A histidine on one helix of the target, NrdH-redoxin from Pseudomonadota, lies against an arginine and a tryptophan from the framework of the starting nanobody. Nearby, the binder's three CDR loops meet a second, alanine-rich helix. All structures and binding changes here come from a computational model that evaluates predicted interfaces, and none is measured.

Target sequence: MRLKEFLSIREIEFVSVNVLEDPAGRAELERLGARSIPVLSRGDAFVFGQSLPQIIAFLGLDEAGGPALSTAELHARLDKFLTAALELLPLMPHDRLGIHVPGRPRSYRALGFHLFRVVVAFLDAGDGATLEQASFREEPAADAGTASLVAYGEDVRRRFRDWWASGDTTATRVLSTYYGPQSLHELLERTTWHAGQHVRQWMMLLELEGVDHHRPLVDGDFAKLPMPRDVWDG

Starting nanobody: QVQLQESGGGLVQPGGSLRLSCAASGSISSFNAMGWYRQAPGKQRELVAAIYSSGRTFYADSVKGRFTISRDNAKNTVYLQMNSLKPEDTAVYYCTAISASERKDYWGQGTQVTVSS

This is the structural model for those sequences.
Amino acid sequence: MRLKEFLSIREIEFVSVNVLEDPAGRAELERLGARSIPVLSRGDAFVFGQSLPQIIAFLGLDEAGGPALSTAELHARLDKFLTAALELLPLMPHDRLGIHVPGRPRSYRALGFHLFRVVVAFLDAGDGATLEQASFREEPAADAGTASLVAYGEDVRRRFRDWWASGDTTATRVLSTYYGPQSLHELLERTTWHAGQHVRQWMMLLELEGVDHHRPLVDGDFAKLPMPRDVWDG
Amino acid sequence: QVQLQESGGGLVQPGGSLRLSCAASGSISSFNAMGWYRQAPGKQRELVAAIYSSGRTFYADSVKGRFTISRDNAKNTVYLQMNSLKPEDTAVYYCTAISASERKDYWGQGTQVTVSS
């Protein structure tokens, strides 16, 4: 769920500033000392927009900010998304992998890689690394084919399954991120909806290319996840 | 440097069979996957079959039940058994081998398969 959607649903007044295009907005970020975006601010105080519990606390709202799905349910859901991705990726024609996603500088190849990259970033954080913005900027080889993307994804799903079977899955465990500490539960939810969003985007790209993807996921598979409203968000 | 050499292509009548081979040579660690793409004149290159280190296989819908991929890990060689060949299978077939640790895909130069009466 994006910060704007969270605020709008609750009828909370806010001013949205695009710091990439607004020098006054960049100056405000510098004044606050915020090192990442999105940021929710009020006067001299701010909170990072990636943490729903921090936003809730910052705004003084009386509601639970945690994920609606348990860690076990999120694990099952993410595994289903990864499995669907492995089935869908080989369907894209090789020569189309260099095409850019509509309205974005990201190629189809980069999208297919990034889908798994978000899960790797989660697993690395679980292993003690700090989740960094740079974790999401890794790119595949320029000539990587769909078999290569699937090989990468198979390794990622195997590591994810091994983590669930034998790793520390404690929901309240704190993991380090560039936007502050997060519970494992919160970060797993973000990872799950982010990967799911990229699977939806890939299905849309297959449709644009005239490829029948046989619809391996239905709307119910995204239920109770804070999915972006627009398929191309995220 | 890793090099892939395809062999086994050629001319065959419809309903016939061919077996493609692709051997990897050079300085090699293990590959996470090996596979075959094909490209017919005027068409996009498509993944035909792949075999992964997990043992999982992939086949394009157009070849399921007719083509079988297999791998000899000791020889770093992948095979494609193509049965019940159709004129629509006419294409240049490209071998690929994937090293996730090197983040590198290796490609062969291709071998022609022609299915014609």
């Amino acid at each position: 769920m994006r910060l704007k959607e969270f605020l709008s649903i609750r009828e909370i007044e806010f001013v949205s500033v695009n710091v990439l295009e607004d020098p006054a907005g960049r100056a405000e970020l510098e004044r606050l000392g915020a090192r990442s975006i999105p940021v929710l601010s009020r006067g001299d105080a701010f909170v990072f927009g990636q943490s729903l519990p921090q936003i809730i606390a910052f705004l003084g709202l009386d509601e639970a900010g945690g994920p609606a799905l348990s860690t076990a349910e999120l694990h099952a859901r993410l595994d289903k998304f990864l499995t669907a991705a492995l089935e869908l990726l080989p369907l894209m024609p090789h020569d189309r992998l260099g095409i850019h996603v509509p309205g974005r500088p990201r190629s189809y190849r980069a999208l297919g890689f990034h889908l798994f990259r978000v899960v790797v970033a989660f697993l690395d954080a679980g292993d003690g690394a700090t989740l960094e913005q740079a974790s999401f900027r890794e790119e595949p080889a320029a000539d990587a084919g769909t078999a290569s993307l699937v090989a990468y994804g198979e390794d990622v799903r195997r590591r994810f399954r091994d983590w669930w079977a034998s790793g520390d899955t404690t929901a309240t465990r704190v993991l380090s991120t560039y936007y502050g500490p997060q519970s494992l539960h919160e970060l797993l939810e973000r990872t799950t909806w982010h990967a799911g969003q990229h699977v939806r985007q890939w299905m849309m790209l297959l449709e644009l290319e005239g490829v029948d993807h046989h619809r391996p996921l239905v709307d119910g598979d995204f239920a109770k996840l804070p999915m972006p409203r627009d398929v191309w968000d995220g | 440097q890793v090099q892939l050499q395809e062999s086994g292509g050629g001319l065959v009548q419809p309903g016939g069979s061919l077996r493609l081979s692709c051997a990897a040579s050079g300085s090699i660690s293990s590959f996470n996957a090996m596979g075959w793409y094909r490209q017919a004149p005027g068409k996009q290159r498509e993944l035909v079959a792949a075999i992964y280190s997990s043992g999982r296989t992939f086949y394009a819908d157009s070849v399921k039940g007719r083509f079988t991929i297999s791998r000899d890990n000791a020889k770093n060689t992948v095979y494609l058994q193509m049965n019940s060949l159709k004129p629509e299978d006419t294409a240049v077939y490209y071998c690929t081998a994937i090293s996730a640790s090197e983040r590198k895909d290796y490609w062969g130069q291709g071998t022609q398969v022609t299915v014609s009466s």

Residues are numbered sequentially along each chain, without an antibody numbering scheme. The template is the best design so far, and each variant is built on it.

## Variant 1: Y52L

Our calculations indicate that Y52L, in CDR2, strongly disfavors complex formation. The tyrosine rests on target V150 and A151, whereas the leucine variant cannot be placed reliably. Leucine is hydrophobic too, so the loss may reflect the reach and flat face of the missing ring.

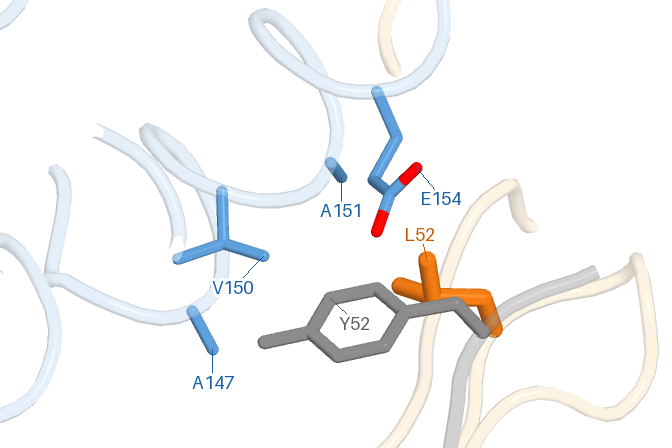
Y52L beside target A147, V150, A151 and E154, with the old side chain gray, the new one orange and target residues blue. Here and below, any dashes link polar atoms that lie close in one sampled model; the text follows the consensus of the predictions, so the two can differ.

## Variant 2: F58Y and D105N

With F58Y in CDR2 and D105N in CDR3, predicted binding is reduced. In the template, F58 lies against target P90, and D105 hydrogen-bonds to target S148 and the G145 backbone. One mutation adds a hydroxyl and the other removes a charge, but the model finds no dependable pose, and neither can be blamed alone.

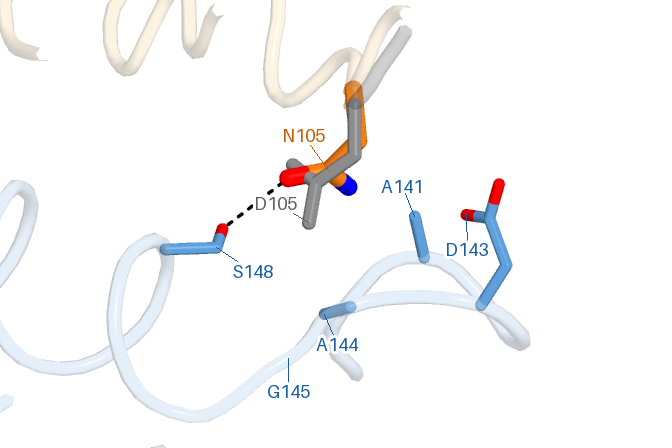
D105N with target A141, D143, A144, G145 and S148.

## Variant 3: N32S

In silico, N32S in CDR1 should raise affinity substantially. The asparagine hydrogen-bonds to target D155, while serine only grazes target A151. Elsewhere, binder R103 gains a hydrogen bond to the backbone of target E139. A smaller residue may let the loops settle better, which could outweigh the lost bond. This variant becomes the template.

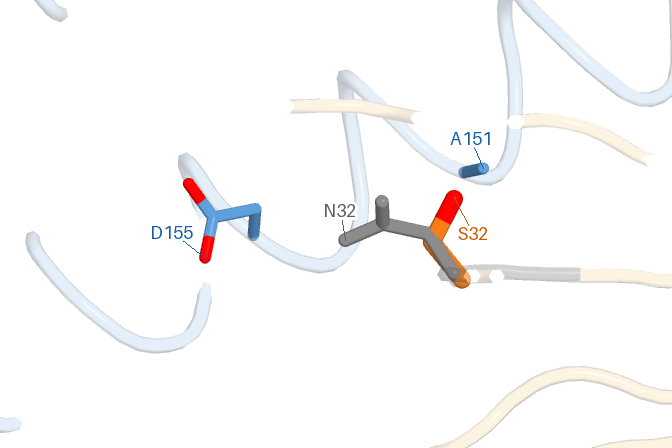
N32S with target A151 and D155.

## Variant 4: Y52Q

Judged against the template, the computed effect of Y52Q is a large reduction in binding. The tyrosine now covers target A147, V150, A151 and E154, and with glutamine no trustworthy pose emerges. A flexible, polar amide is probably a poor cover for this mostly nonpolar patch.

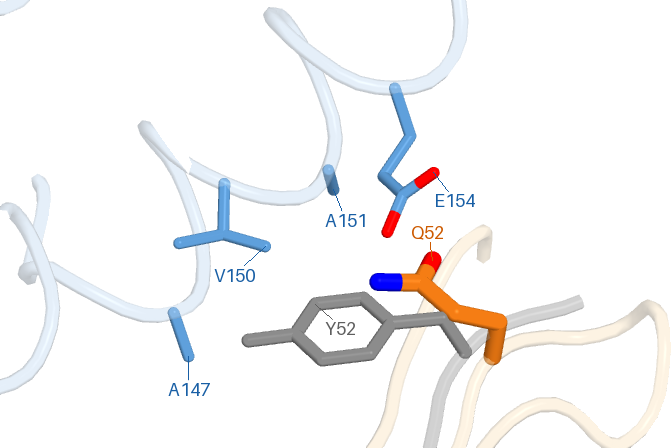
Y52Q with target A147, V150, A151 and E154.

## Variant 5: Y52F and A100V

The calculations indicate that Y52F and A100V together favor complex formation. Phenylalanine keeps a ring on target V150, A151 and E154, though not on A147. In CDR3, where alanine makes no consistent contact, valine reaches target A151 and Y152. Binder R103 loses its backbone hydrogen bond and comes near the similarly charged target R117.

The added nonpolar packing plausibly helps, and the tyrosine hydroxyl seems dispensable, but the two contributions cannot be separated. Both mutations are carried forward.

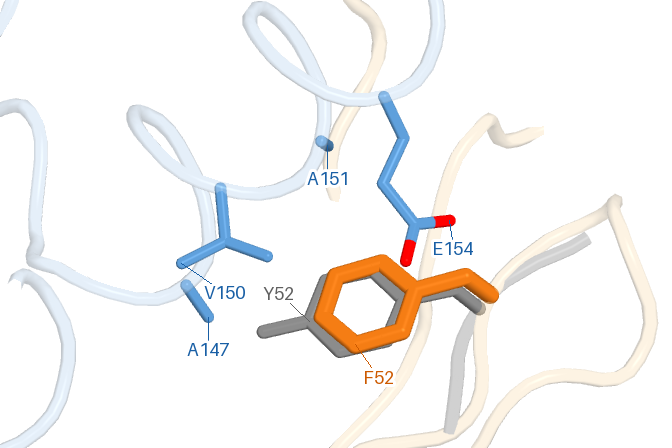
Y52F with target A147, V150, A151 and E154.

## Variant 6: I98V

After I98V in CDR3, modelled binding is improved. Valine is one carbon smaller, yet it still sits against target A147 and S148. Binder F52 gains contact with target A147, and binder D105 with target A144, while binder R56 stops packing against target E154. Trimming the side chain may let its neighbors approach the helix more closely. I98V joins the template.

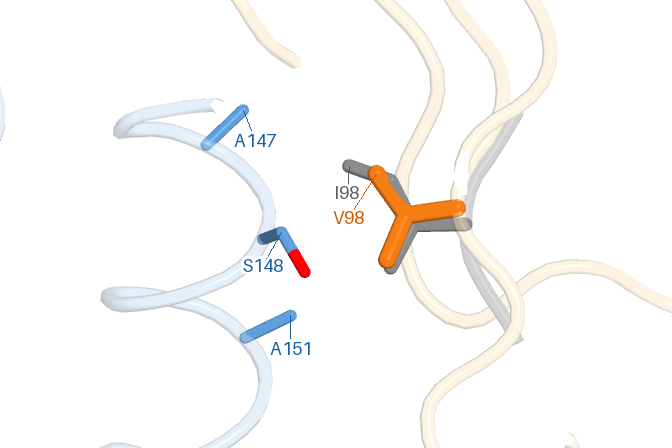
I98V with target A147, S148 and A151.

## Variant 7: V98Q

In silico, V98Q should lower affinity sharply. Glutamine still touches target A147 and S148, and binder R56 regains its packing on target E154. However, binder R45 loses its backbone hydrogen bond to target D95, and binder F58 loses contact with target L91. These distant changes suggest that the longer, polar side chain shifts how the whole nanobody sits.

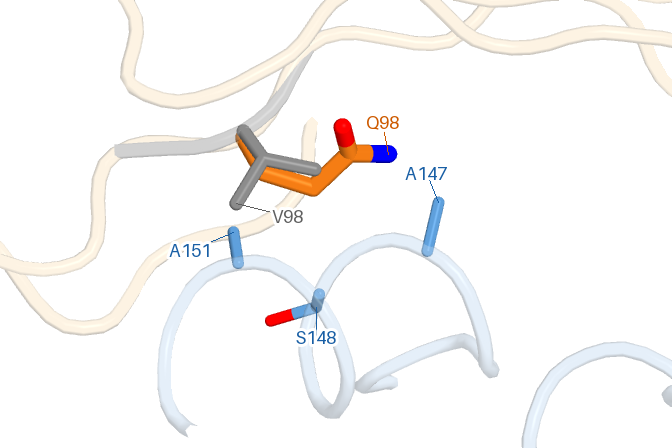
V98Q with target A147, S148 and A151.

## Variant 8: A33I

The predicted effect of A33I, in CDR1, is a large drop in binding relative to the template. Alanine only brushes target A151, while isoleucine presses on both A147 and A151. Binder F52 loses those same two residues, and binder S54 loses its hydrogen bond to target E154. Isoleucine appears to gain its contacts by crowding out the ring.

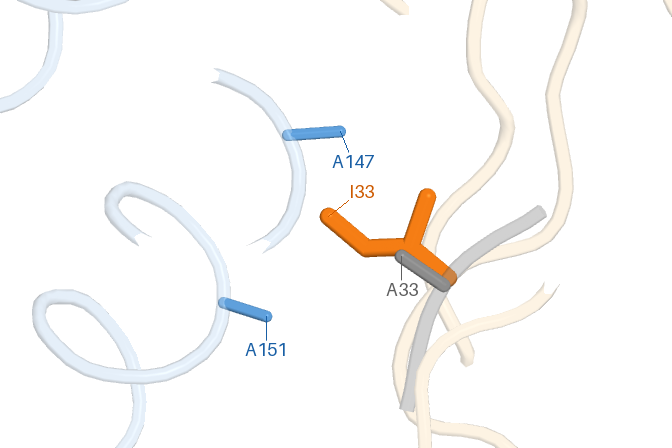
A33I with target A147 and A151.

## Variant 9: V98T and R103W

Our calculations indicate that V98T with R103W, both in CDR3, strongly disfavors the complex. Threonine resembles valine in shape but carries a hydroxyl, and it keeps target S148 while losing A147. Tryptophan trades the arginine's salt bridge with target E138 for packing on target F113, P140 and Y152. Either the added polarity or the lost charge could be responsible, and the new aromatic contacts do not rescue the pair.

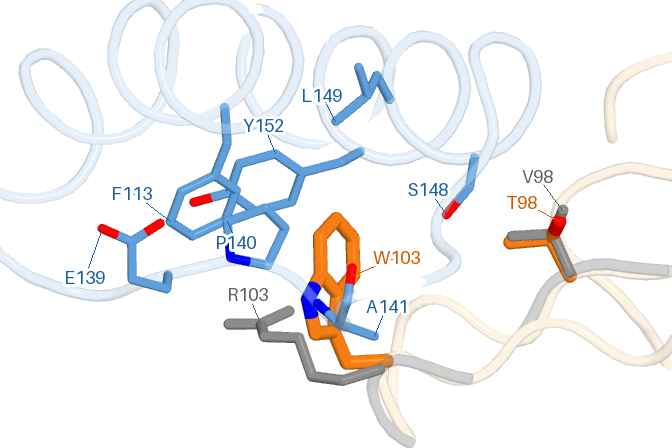
R103W and V98T with target F113, E139, P140, A141, S148, L149 and Y152.

## Variant 10: V98H

Expected binding after V98H is greatly reduced. Histidine touches target S148 but no longer A147. Although binder R56 again packs on target E154, binder F52, S54 and F58 lose their respective contacts with target A147, E154 and L91. As with glutamine, a larger polar group seems to fit this space poorly.

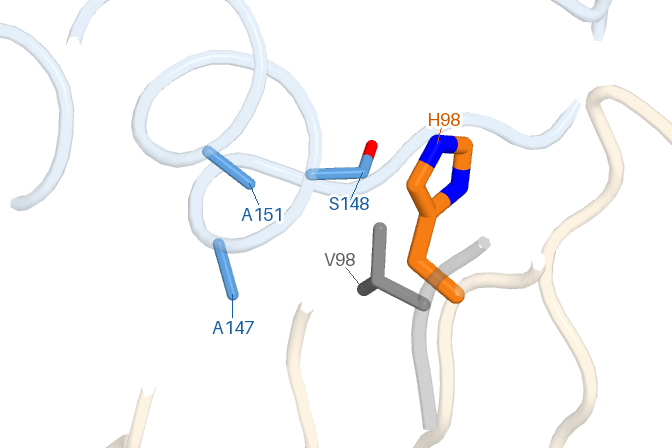
V98H with target A147, S148 and A151.

## Variant 11: R103L

In silico, R103L should lower affinity. Leucine removes the possible repulsion from target R117, but it also gives up the salt bridge with target E138 and only skims A141. The arginine's attraction apparently outweighs the cost of a nearby positive charge.

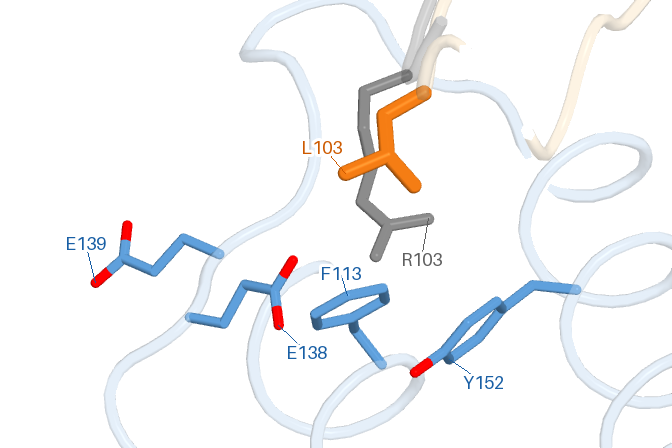
R103L with target F113, E138, E139 and Y152.

## Variant 12: R103P

Against the template, the modelled effect of R103P is a large reduction in binding. Like leucine, proline forfeits the salt bridge and scarcely reaches target A141. In addition, binder F52, F58 and V100 lose target A147, L91 and A151 respectively, though binder R56 gains packing on target E154. Proline restricts the backbone and may reshape CDR3, which would explain the wider disturbance.

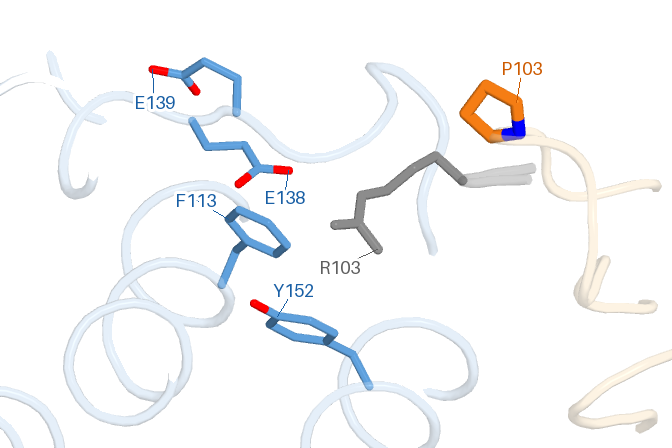
R103P with target F113, E138, E139 and Y152.

## Variant 13: S32V

The calculations indicate that S32V disfavors complex formation. Both residues make only glancing contact with target A151, but binder V100 now loses its packing on target A151 and Y152. The branched side chain in CDR1 may nudge CDR3 away from the helix.

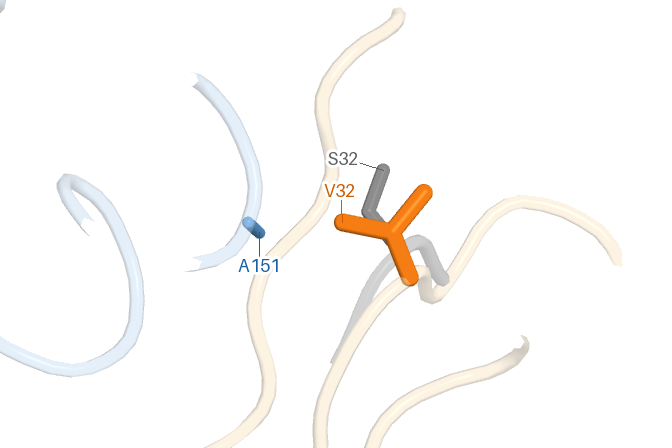
S32V with target A151.

## Variant 14: F52H

After F52H, predicted binding is much weaker. Histidine retains target A151 and E154 but lets go of A147 and V150. Binder Y37 picks up packing on target A147, yet binder S54 loses its bond to target E154 and binder F58 leaves target L91. Aromaticity alone seems insufficient when the ring is smaller and more polar.

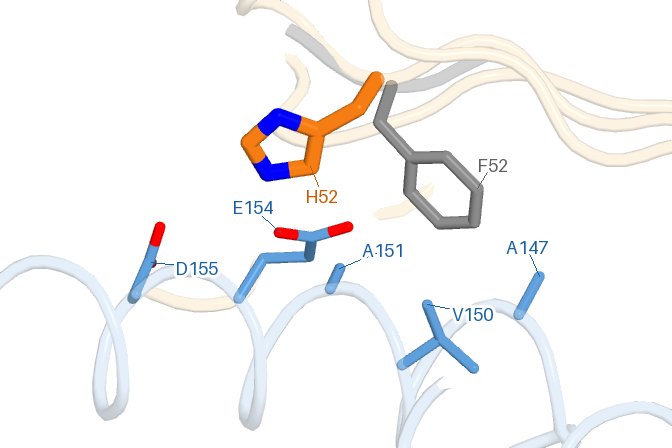
F52H with target A147, V150, A151, E154 and D155.

## Variant 15: F52E

In silico, F52E should lower affinity severely. Of the ring's packing partners, glutamate keeps only target E154, which brings two negative charges together. The hydrogen bond from binder S54 to that residue also disappears. Lost nonpolar packing and charge repulsion probably both contribute.

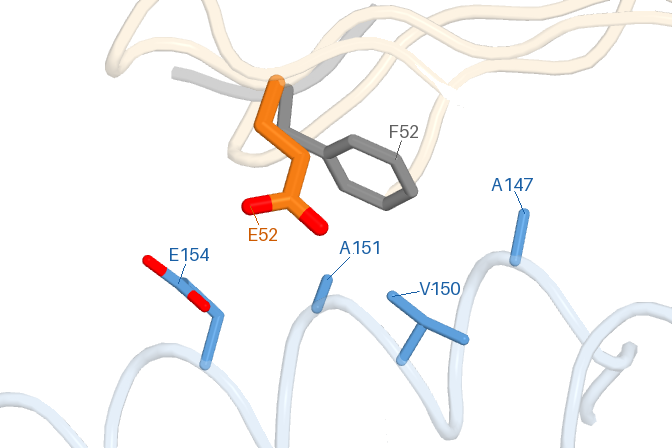
F52E with target A147, V150, A151 and E154.

## The final design and the target's preferences

The best design is variant 6, which carries N32S, Y52F, I98V and A100V. Its interface is modelled with confidence, and it is predicted to bind far better than the starting nanobody.

Final sequence: QVQLQESGGGLVQPGGSLRLSCAASGSISSFSAMGWYRQAPGKQRELVAAIFSSGRTFYADSVKGRFTISRDNAKNTVYLQMNSLKPEDTAVYYCTAVSVSERKDYWGQGTQVTVSS

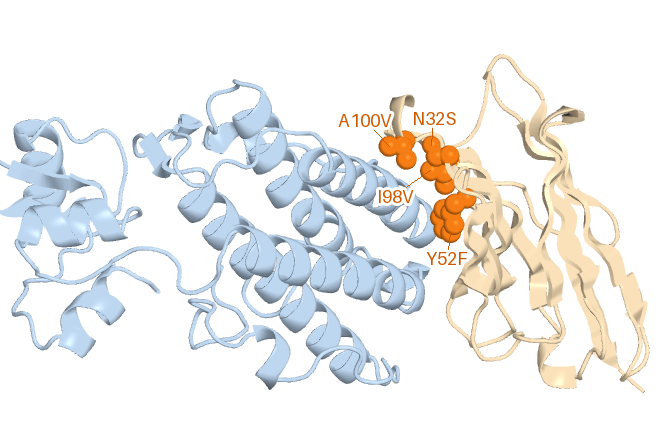
The whole final complex, with the target pale blue, the binder pale orange and side chains that differ from the start as orange spheres.

The predictions favor a close, nonpolar fit over target A147, V150 and A151. At binder position 52 this means phenylalanine or tyrosine, since leucine, glutamine, histidine and glutamate all fare much worse. Around that ring, compact residues are preferred: serine at 32, alanine at 33 and valine at 98. Valine at 100 extends the packing to target Y152, although its benefit is seen only together with Y52F.

Polar contacts border this patch. Arginine is favored at binder position 103, opposite target E138. Binder S54 and R56 engage target E154, and binder D105 bonds to target G145 and S148. Binder Y37, R45 and W107 surround target H94, while binder L47 and F58 rest on target P90. Apart from the arginine at 103, none of these binder residues is tested alone.

The predictions argue against bulk beside the ring, larger polar residues at 98, negative charge at 52 and loss of the arginine at 103, especially to proline. They favor side chains that fit while leaving their neighbors' packing largely intact.